# Side-chain changes in a minibinder against an AMP-binding enzyme domain

The target is an AMP-binding enzyme C-terminal domain-containing protein from Actinomycetes.

Target sequence: MGEMINSGGLKISPAELETVIAQVPGVIEVAVVPVPDAKFGETSAAVVHVDGDLAPADLVAYCNERLADYKVPRYVVTHDGPLPRMASGKIAKRDLRAVCADAPERFPKVR

Starting binder sequence: SYNIKQTVEATKVKETKYYIRFAATYTDKNGKTVRVTAVVLNDGAIALRRNGDVVIGYLIKREDNTAVFFSEKTGEYVIIEVKSDDTVTLKIN

In silico complex, binder last:
Amino acid sequence: MGEMINSGGLKISPAELETVIAQVPGVIEVAVVPVPDAKFGETSAAVVHVDGDLAPADLVAYCNERLADYKVPRYVVTHDGPLPRMASGKIAKRDLRAVCADAPERFPKVR
Amino acid sequence: SYNIKQTVEATKVKETKYYIRFAATYTDKNGKTVRVTAVVLNDGAIALRRNGDVVIGYLIKREDNTAVFFSEKTGEYVIIEVKSDDTVTLKIN
């Protein structure tokens, strides 16, 4: 189940973003999670496990070509190694949401 | 009761409807400064960072002004005791 991200009253599907971002060259896997935002209430972060180097700007450019502007992630977080998983084998988005909750305090916006 | 190894006074540095962020520093037994942040989410999760190491825990007990979080992954406990509107005691095992 992917909860919708509500960014300034606009609904963003994590699954839609994940489908697009998974196609970015070098991305092994991705999870999109909400991040609290002072202006919009929530915005989105793409947490990625990559093969080699990936500039966050390249991921954003890829998304800009394929997604409406408001859906493009504001944060790109590179995870060191495979994304954490639950016993079920699904990505542990609850853990990633907790890790990313203060992303505005730790990372610049990528857009 | 939770084998607490460190107790620090932390200050609220940000509050939103989704989380509260607390910050503190302490000096470890080797004289090194440890920077601590604790991000407490409204769904009962905590992300505790100590100089880059992160512990994710989930609420297992709440009494009055005290909340206990446990990380099944690391076996660690984090205890938050509210002292005032802007300060808490963080107890870490």
């Amino acid at each position: 189940m992917g909860e919708m991200i509500n960014s300034g009253g606009l609904k963003i599907s994590p699954a839609e973003l994940e489908t697009v971002i998974a196609q970015v060259p070098g991305v092994i896997e991705v999870a999109v999670v909400p991040v609290p935002d002072a202006k919009f209430g929530e915005t989105s972060a793409a947490v990625v496990h990559v093969d080699g180097d990936l500039a966050p700007a390249d991921l954003v450019a890829y998304c800009n070509e394929r997604l409406a502007d408001y859906k493009v992630p504001r944060y790109v977080v590179t995870h060191d190694g495979p994304l954490p998983r639950m016993a079920s084998g699904k990505i542990a988005k609850r853990d990633l949401r907790a890790v990313c909750a203060d992303a505005p305090e730790r990372f610049p916006k990528v857009r | 009761s939770y084998n607490i190894k460190q107790t620090v006074e932390a200050t609220k540095v940000k509050e939103t409807k989704y989380y509260i962020r607390f910050a503190a520093t302490y000096t470890d037994k080797n004289g090194k400064t440890v920077r601590v942040t604790a991000v407490v989410l409204n769904d009962g999760a905590i992300a505790l960072r100590r100089n880059g190491d992160v512990v994710i825990g989930y609420l297992i007990k709440r009494e009055d002004n005290t909340a206990v979080f446990f990380s099944e992954k690391t076996g660690e406990y984090v205890i938050i005791e509210v002292k005032s509107d802007d300060t808490v005691t963080l107890k870490i095992n």

All structures here are computer models, and every effect on binding is predicted from them rather than measured.

## 1. Y19A and R49F

Each mutant is compared with the reference, the best design so far, which is initially the starting binder. The first changes two strand residues. Binder Tyr19 rests against target Ala101 and Asp102, while binder Arg49 hydrogen-bonds to the backbone of target Val99 and lies against the like-charged Arg106.

After Y19A and R49F, the binder is predicted to hold the target more loosely than the reference does. No reliable binding geometry emerges. Losing either the ring or the hydrogen-bond donor could be responsible.

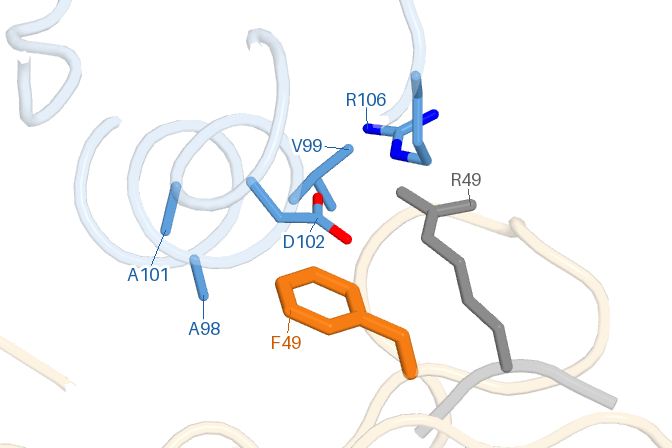
R49F, overlaid on the earlier design's pose, near target Ala98, Val99, Ala101, Asp102 and Arg106, with the old side chain gray, the new one orange and target residues blue. The close-ups each come from a single predicted structure, whose polar contacts are dashed; some don't hold up in repeat predictions, and the text doesn't count them.

## 2. L41Q

Binder Leu41, on a strand, touches target Ala98 and Ala101, both helical residues.

In the model, L41Q appears to impair binding, and the mutant's placement is uncertain. The alanine methyl groups offer glutamine's amide no hydrogen bonds, so leucine is probably the better match.

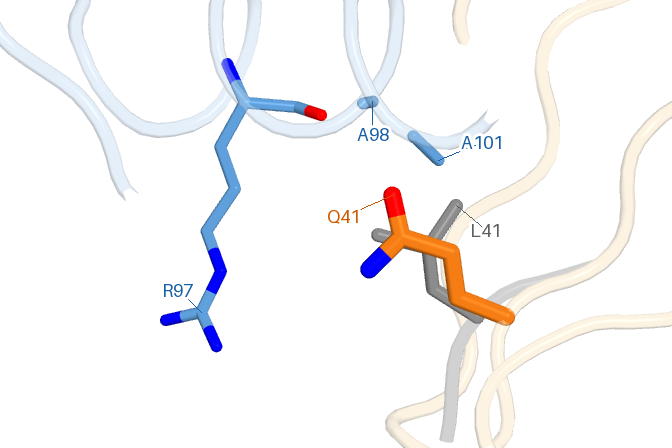
L41Q beside target Arg97, Ala98 and Ala101.

## 3. Y58Q

Binder Tyr58, in a loop, leans against target Arg94 and hydrogen-bonds to Asp95.

Y58Q is predicted to be a setback, with no dependable model of the complex. Glutamine can form hydrogen bonds, but it may lack the reach and flat surface that let tyrosine serve both neighbours.

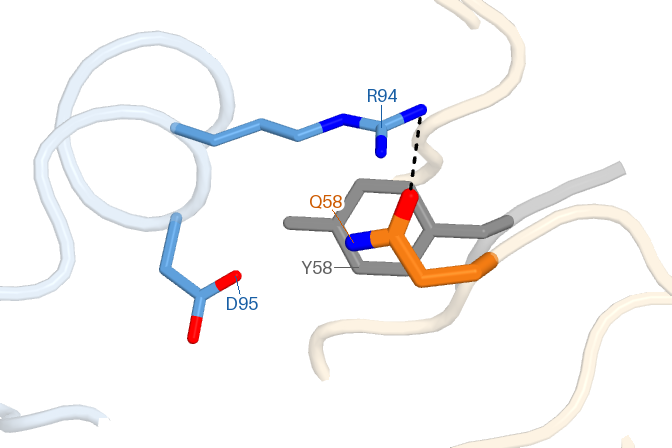
Y58Q beside target Arg94 and Asp95.

## 4. L41N

Asparagine replaces binder Leu41, the residue covering target Ala98 and Ala101.

L41N yields a binder expected to grip the target less firmly than the reference, and its position is unresolved. Asparagine resembles leucine in shape but is polar, which suggests that shape alone is insufficient here.

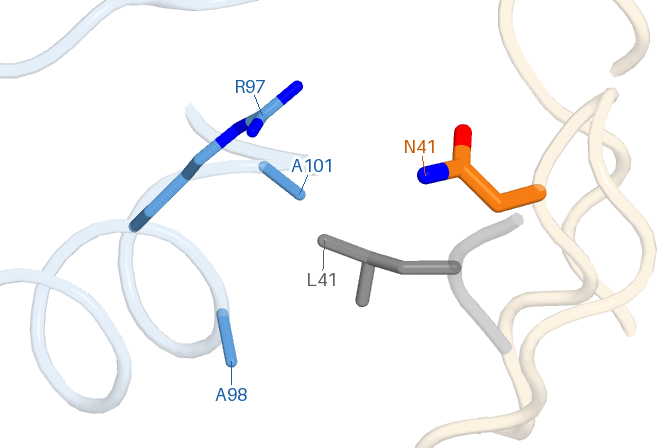
L41N, overlaid on the earlier design's pose, near target Arg97, Ala98 and Ala101.

## 5. Y58V

Valine takes the place of binder Tyr58, the partner of target Arg94 and Asp95.

After Y58V, the binder is predicted to hold on more loosely than the reference, with no trustworthy orientation. Valine is short and its side chain cannot hydrogen-bond. Like glutamine, it probably replaces only part of what tyrosine supplies in this pose.

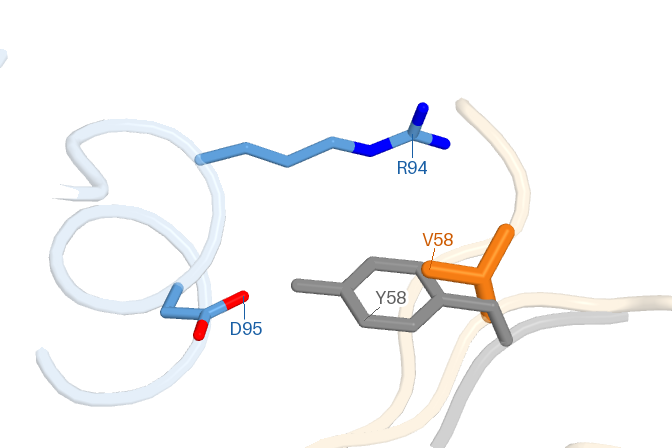
Y58V beside target Arg94 and Asp95.

## 6. R49E and K91Y

R49E reverses the charge of the binder residue that meets the target's Val99 backbone and Arg106. Binder Lys91, on another strand, has no persistent target contact.

The pair appears, by prediction, to impair binding, and leaves the docking uncertain. Glutamate might complement Arg106, but it cannot donate the hydrogen bond to Val99 and could repel target Asp102. An effect of K91Y cannot be excluded.

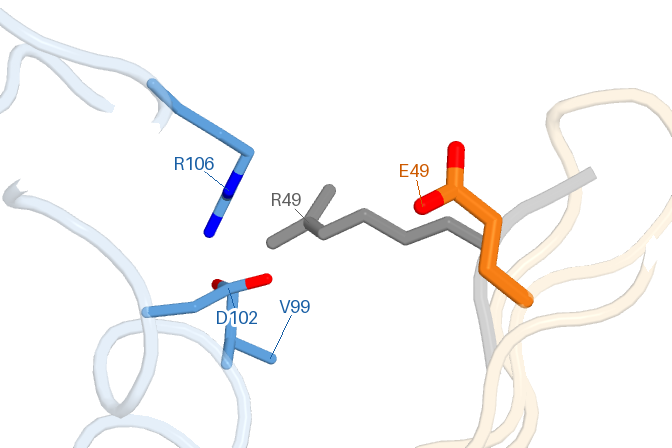
R49E beside target Val99, Asp102 and Arg106.

## 7. R21F and R49S

Binder Arg21, on a strand, forms a salt bridge with target Asp102. Binder Arg49 contacts target Val99 and Arg106.

The double change is likely a setback for predicted binding, and no convincing complex forms. Removing two positive charges near an acidic patch is a plausible cause, although their shares cannot be separated.

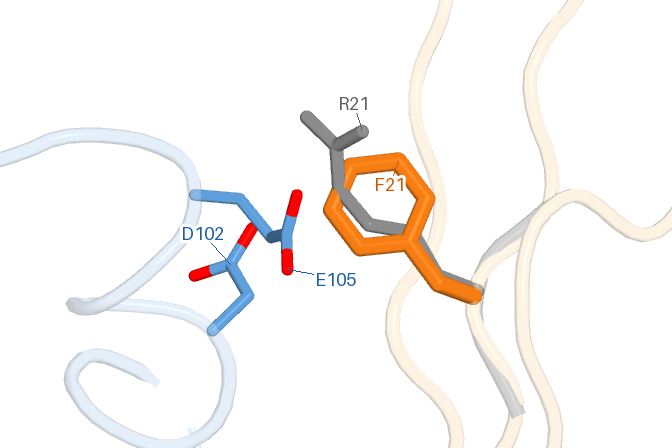
R21F, overlaid on the earlier design's pose, near target Asp102 and Glu105.

## 8. L41F

An aromatic ring replaces the binder's Leu41 side chain over target Ala98 and Ala101.

L41F yields a binder modelled to grip less firmly than the reference, without a well-defined pose. Phenylalanine is hydrophobic but larger and more rigid than leucine, so fit probably matters here as well as polarity.

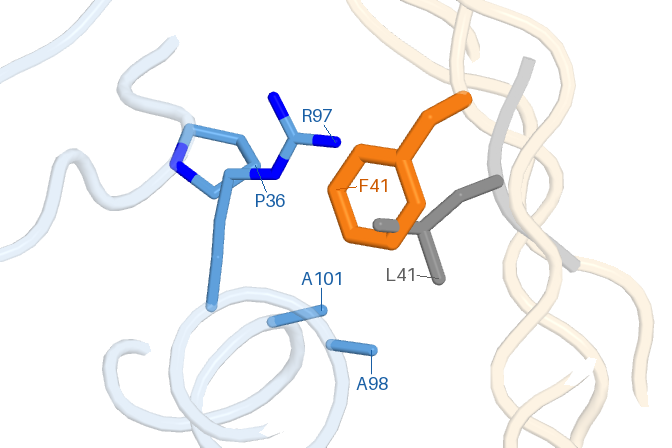
L41F beside target Pro36, Arg97, Ala98 and Ala101.

## 9. Y18H

Binder Tyr18 sits in a loop and touches Pro36 on a target strand.

After Y18H, the binder is predicted to hold on about as tightly as the reference, which is retained. His18 still meets Pro36. Aromatic rings often stack well against proline, and the smaller ring seems adequate for this contact.

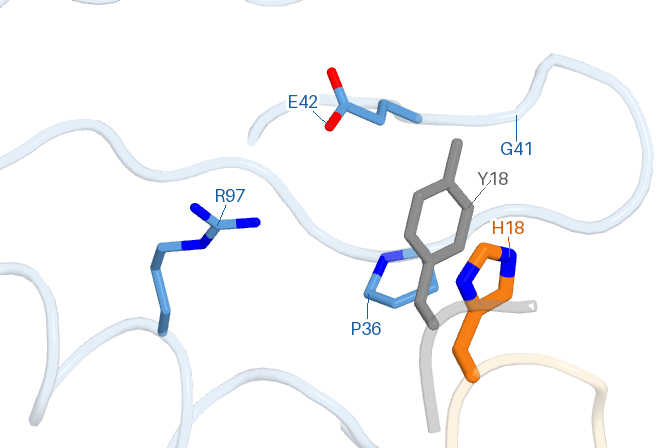
Y18H beside target Pro36, Gly41, Glu42 and Arg97.

## 10. A45G

Binder Ala45, on a strand, only grazes target Ala98.

A45G appears to improve predicted binding greatly, and this mutant becomes the reference. Gly45 itself merely brushes target Arg94, Asp95 and Ala98, but the whole binder shifts. Its Tyr19 gains a hydrogen bond and its Arg21 a salt bridge, both to target Glu105, while its Leu41 trades target Ala101 for Arg97. Binder Val39 leaves target Asp102, and binder Arg49 loses its bond to the target's Val99 backbone.

Removing a methyl group may let the strand settle differently against the helix. The gain then probably comes from the new arrangement rather than from glycine's own contacts.

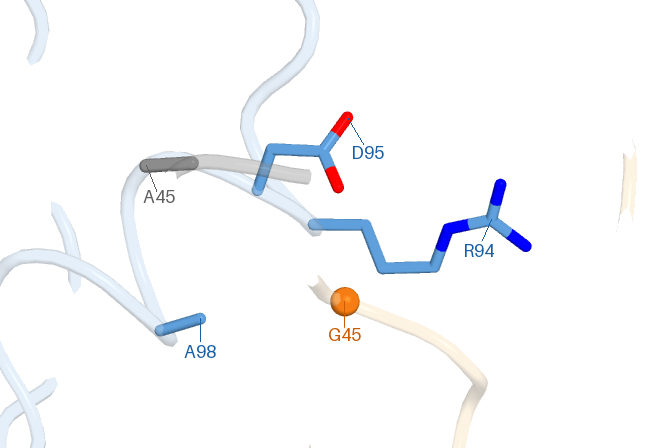
A45G near target Arg94, Asp95 and Ala98, with the old binder overlaid on the new pose.

## 11. Y18F

This change removes the hydroxyl from binder Tyr18, whose contact is target Pro36.

Y18F is predicted to be a large setback. Phe18 still touches Pro36, but the pose moves. Binder Tyr19 loses its hydrogen bond to target Glu105, binder Leu41 slips from target Arg97 back to Ala101, and binder Val39 returns to target Asp102. Binder Asp43 exchanges close packing against target Arg94 for a salt bridge with it.

Several effects of A45G are thus reversed. The local contacts do not explain why the hydroxyl matters.

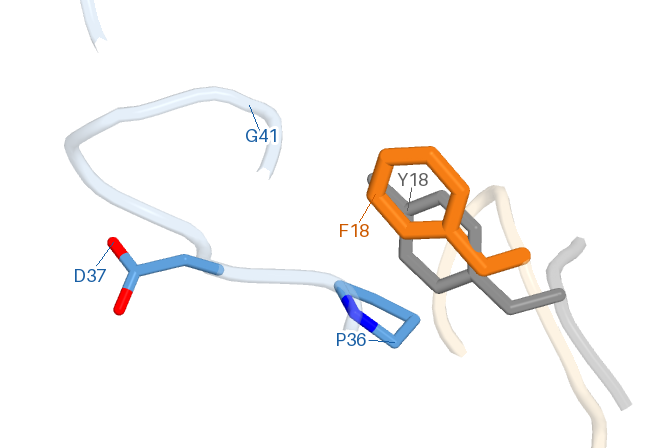
Y18F beside target Pro36, Asp37 and Gly41.

## 12. A23K and S71T

Binder Ala23 and Ser71 both lie on strands, and neither touches the target consistently.

Together, A23K and S71T yield a binder expected to grip far less firmly than the reference, with no reliable placement. Interface contacts offer no explanation, though either change might disturb the binder's own fold.

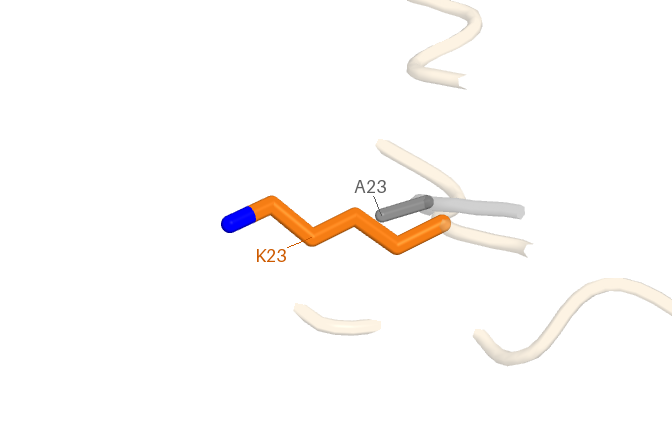
A23K, overlaid on the earlier design's pose, with no target residue close enough to be drawn.

## 13. L41T

In the current reference, binder Leu41 lies against target Arg97 and Ala98.

After L41T, the binder is predicted to hold on far more loosely than the reference, and its pose becomes uncertain. Threonine is shorter and more polar, so it probably gives up nonpolar contact that nothing else in this mutant replaces.

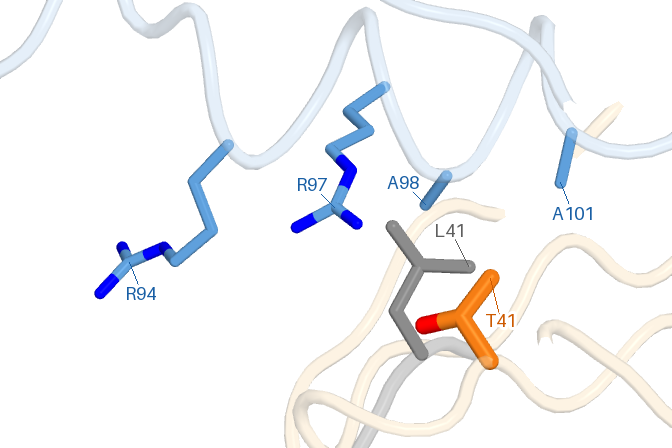
L41T beside target Arg94, Arg97, Ala98 and Ala101.

## 14. R49H and L59F

Binder Arg49 now forms a salt bridge with target Asp102 while remaining against Arg106. Binder Leu59, in a loop, touches target Pro84 and Asp95.

In the model, these changes appear to impair binding severely, and no credible complex results. Histidine is short and mostly neutral, making it a poor salt-bridge partner, while phenylalanine may crowd the loop contact. Either could account for the loss.

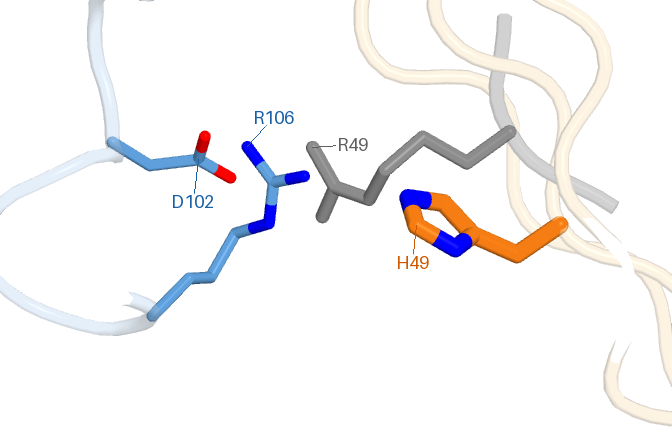
R49H, overlaid on the earlier design's pose, near target Asp102 and Arg106.

## 15. D43E

Binder Asp43, in a loop, forms a salt bridge with target Arg97. It also rests against target Arg94, with which it shares a backbone hydrogen bond.

D43E is likely a major setback for predicted binding, leaving the orientation undetermined. The charge is unchanged, so the extra methylene probably spoils the spacing between the carboxylate and the arginines.

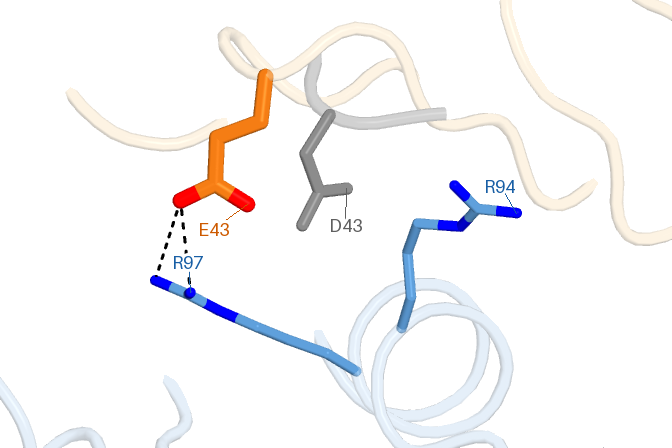
D43E beside target Arg94 and Arg97.

## 16. R21Y and R49Q

Binder Arg21 forms salt bridges with target Asp102 and Glu105. Binder Arg49 also pairs with Asp102 and touches target Arg106.

R21Y and R49Q yield a binder computed to grip much less firmly than the reference, with no dependable pose. Both replacements can hydrogen-bond, but neither is charged. As in mutant 7, the acidic patch seems to need positive charge from at least one of these positions.

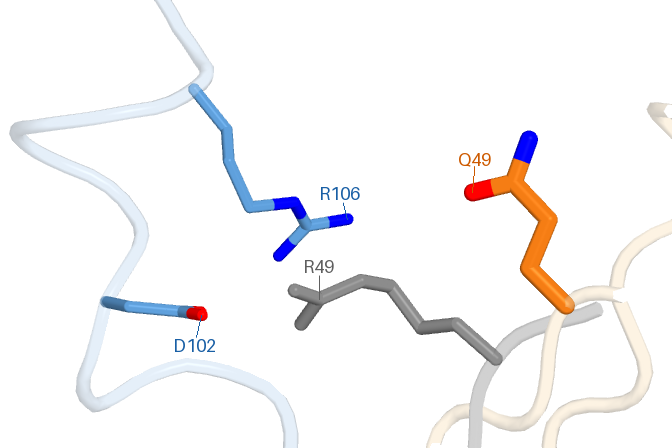
R49Q, overlaid on the earlier design's pose, near target Asp102 and Arg106.

## 17. Y18W and L41T

Binder Tyr18 touches target Pro36, and binder Leu41 touches target Arg97 and Ala98.

After Y18W and L41T, the binder is predicted to hold on far more tightly than the reference, and this mutant becomes the new reference. Trp18 spreads across target Pro34, Val35, Pro36, Glu42, Arg97 and Ala101, bridging strand and helix. Thr41 keeps only Ala98, but target Arg97 gains a hydrogen bond from binder Asn42 and close contact with binder Asp43.

L41T alone fared badly in mutant 13, and adding Y18W reverses that result. The broad indole ring probably more than replaces the surface lost with leucine. Whether threonine helps by making room is unknown, because Y18W is not tested alone.

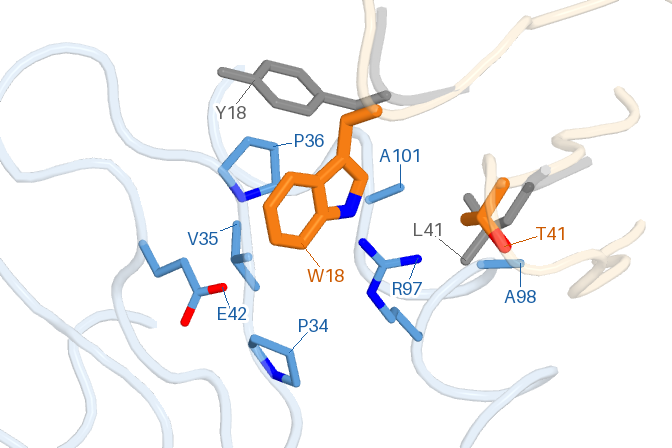
Y18W and L41T beside target Pro34, Val35, Pro36, Glu42, Arg97, Ala98 and Ala101.

## 18. I56V

Binder Ile56, in a loop, touches target His79 and Val99.

I56V appears to impair predicted binding sharply. Val56 meets target Asp95 instead, and the binder shifts. Its Val39 and Thr41 both leave target Ala98, and its Asp43 swaps packing against target Arg94 for a salt bridge. New contacts, from binder Tyr19 to target Pro36 and binder Val39 to target Asp102, evidently do not compensate. Isoleucine's extra carbon may supply the reach that steadies this pose.

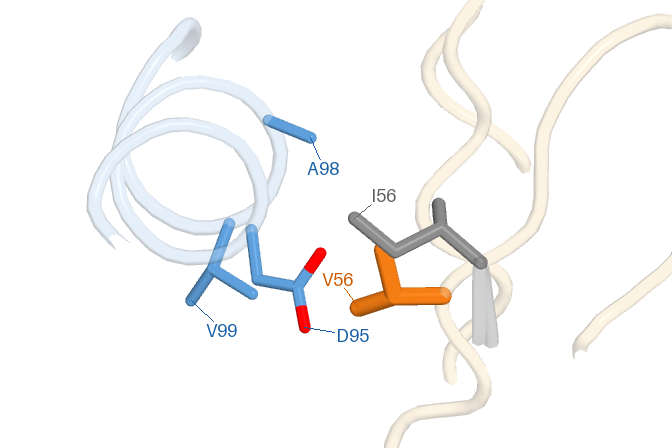
I56V near target Asp95, Ala98 and Val99, with the old binder overlaid on the new pose.

## 19. A47I and R62E

Two strand residues change. Binder Ala47 sits against target Ala98 and Val99, and binder Arg62 lies along target Asp95, forming a salt bridge.

The pair is predicted to be a large setback, and the mutant cannot be placed reliably. Isoleucine may be too bulky for the close approach to the helix, while glutamate would face a like charge. Their effects cannot be separated.

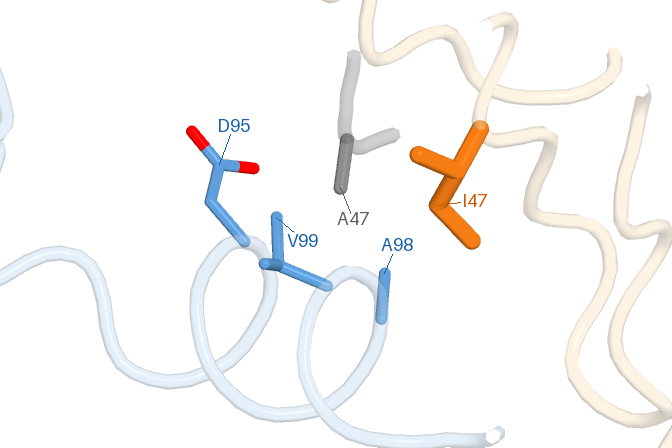
A47I beside target Asp95, Ala98 and Val99.

## What the target wants from a binder

The best design is mutant 17, which carries Y18W, L41T and A45G. Its interface is modelled with confidence, and it is predicted to bind far better than the starting design.

Final binder sequence: SYNIKQTVEATKVKETKWYIRFAATYTDKNGKTVRVTAVVTNDGGIALRRNGDVVIGYLIKREDNTAVFFSEKTGEYVIIEVKSDDTVTLKIN

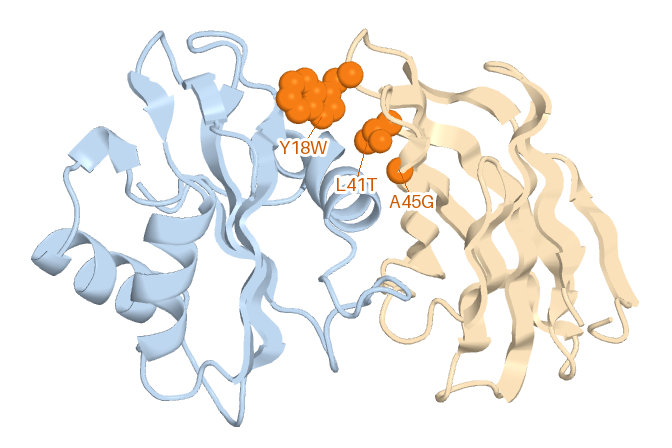
The final complex, with the target pale blue, the binder pale orange and side chains that differ from the start shown as orange spheres.

The predictions favor a close fit along the target's helical stretch from Arg94 to Arg106. Its nonpolar centre, Ala98 and Val99, is covered by binder Val39, Thr41, Ala47, Val54 and Ile56. Glycine is preferred to alanine at binder position 45, and isoleucine to valine at 56. Tryptophan at 18 extends the interface onto the target strand around Pro36. Threonine at 41 is favored only in its company; otherwise leucine outperforms every replacement tried.

Around this centre, the models favor complementary charges. Binder Asp43 serves target Arg94 and Arg97, where even glutamate fares poorly. Binder Lys14, Arg21 and Arg49, assisted by Tyr19, meet the acidic patch of target Asp102 and Glu105, and binder Arg62 pairs with target Asp95. Support for these basic residues is less direct, since the arginines are altered only in double mutants and Lys14 is never changed. Binder Tyr58 matters in the starting pose but is not among the final contacts.

The predictions argue against removing these charges, adding bulk close to the target's Ala98, or assuming that a conservative change is safe. Here, a single methyl or hydroxyl group can rearrange the whole modelled interface.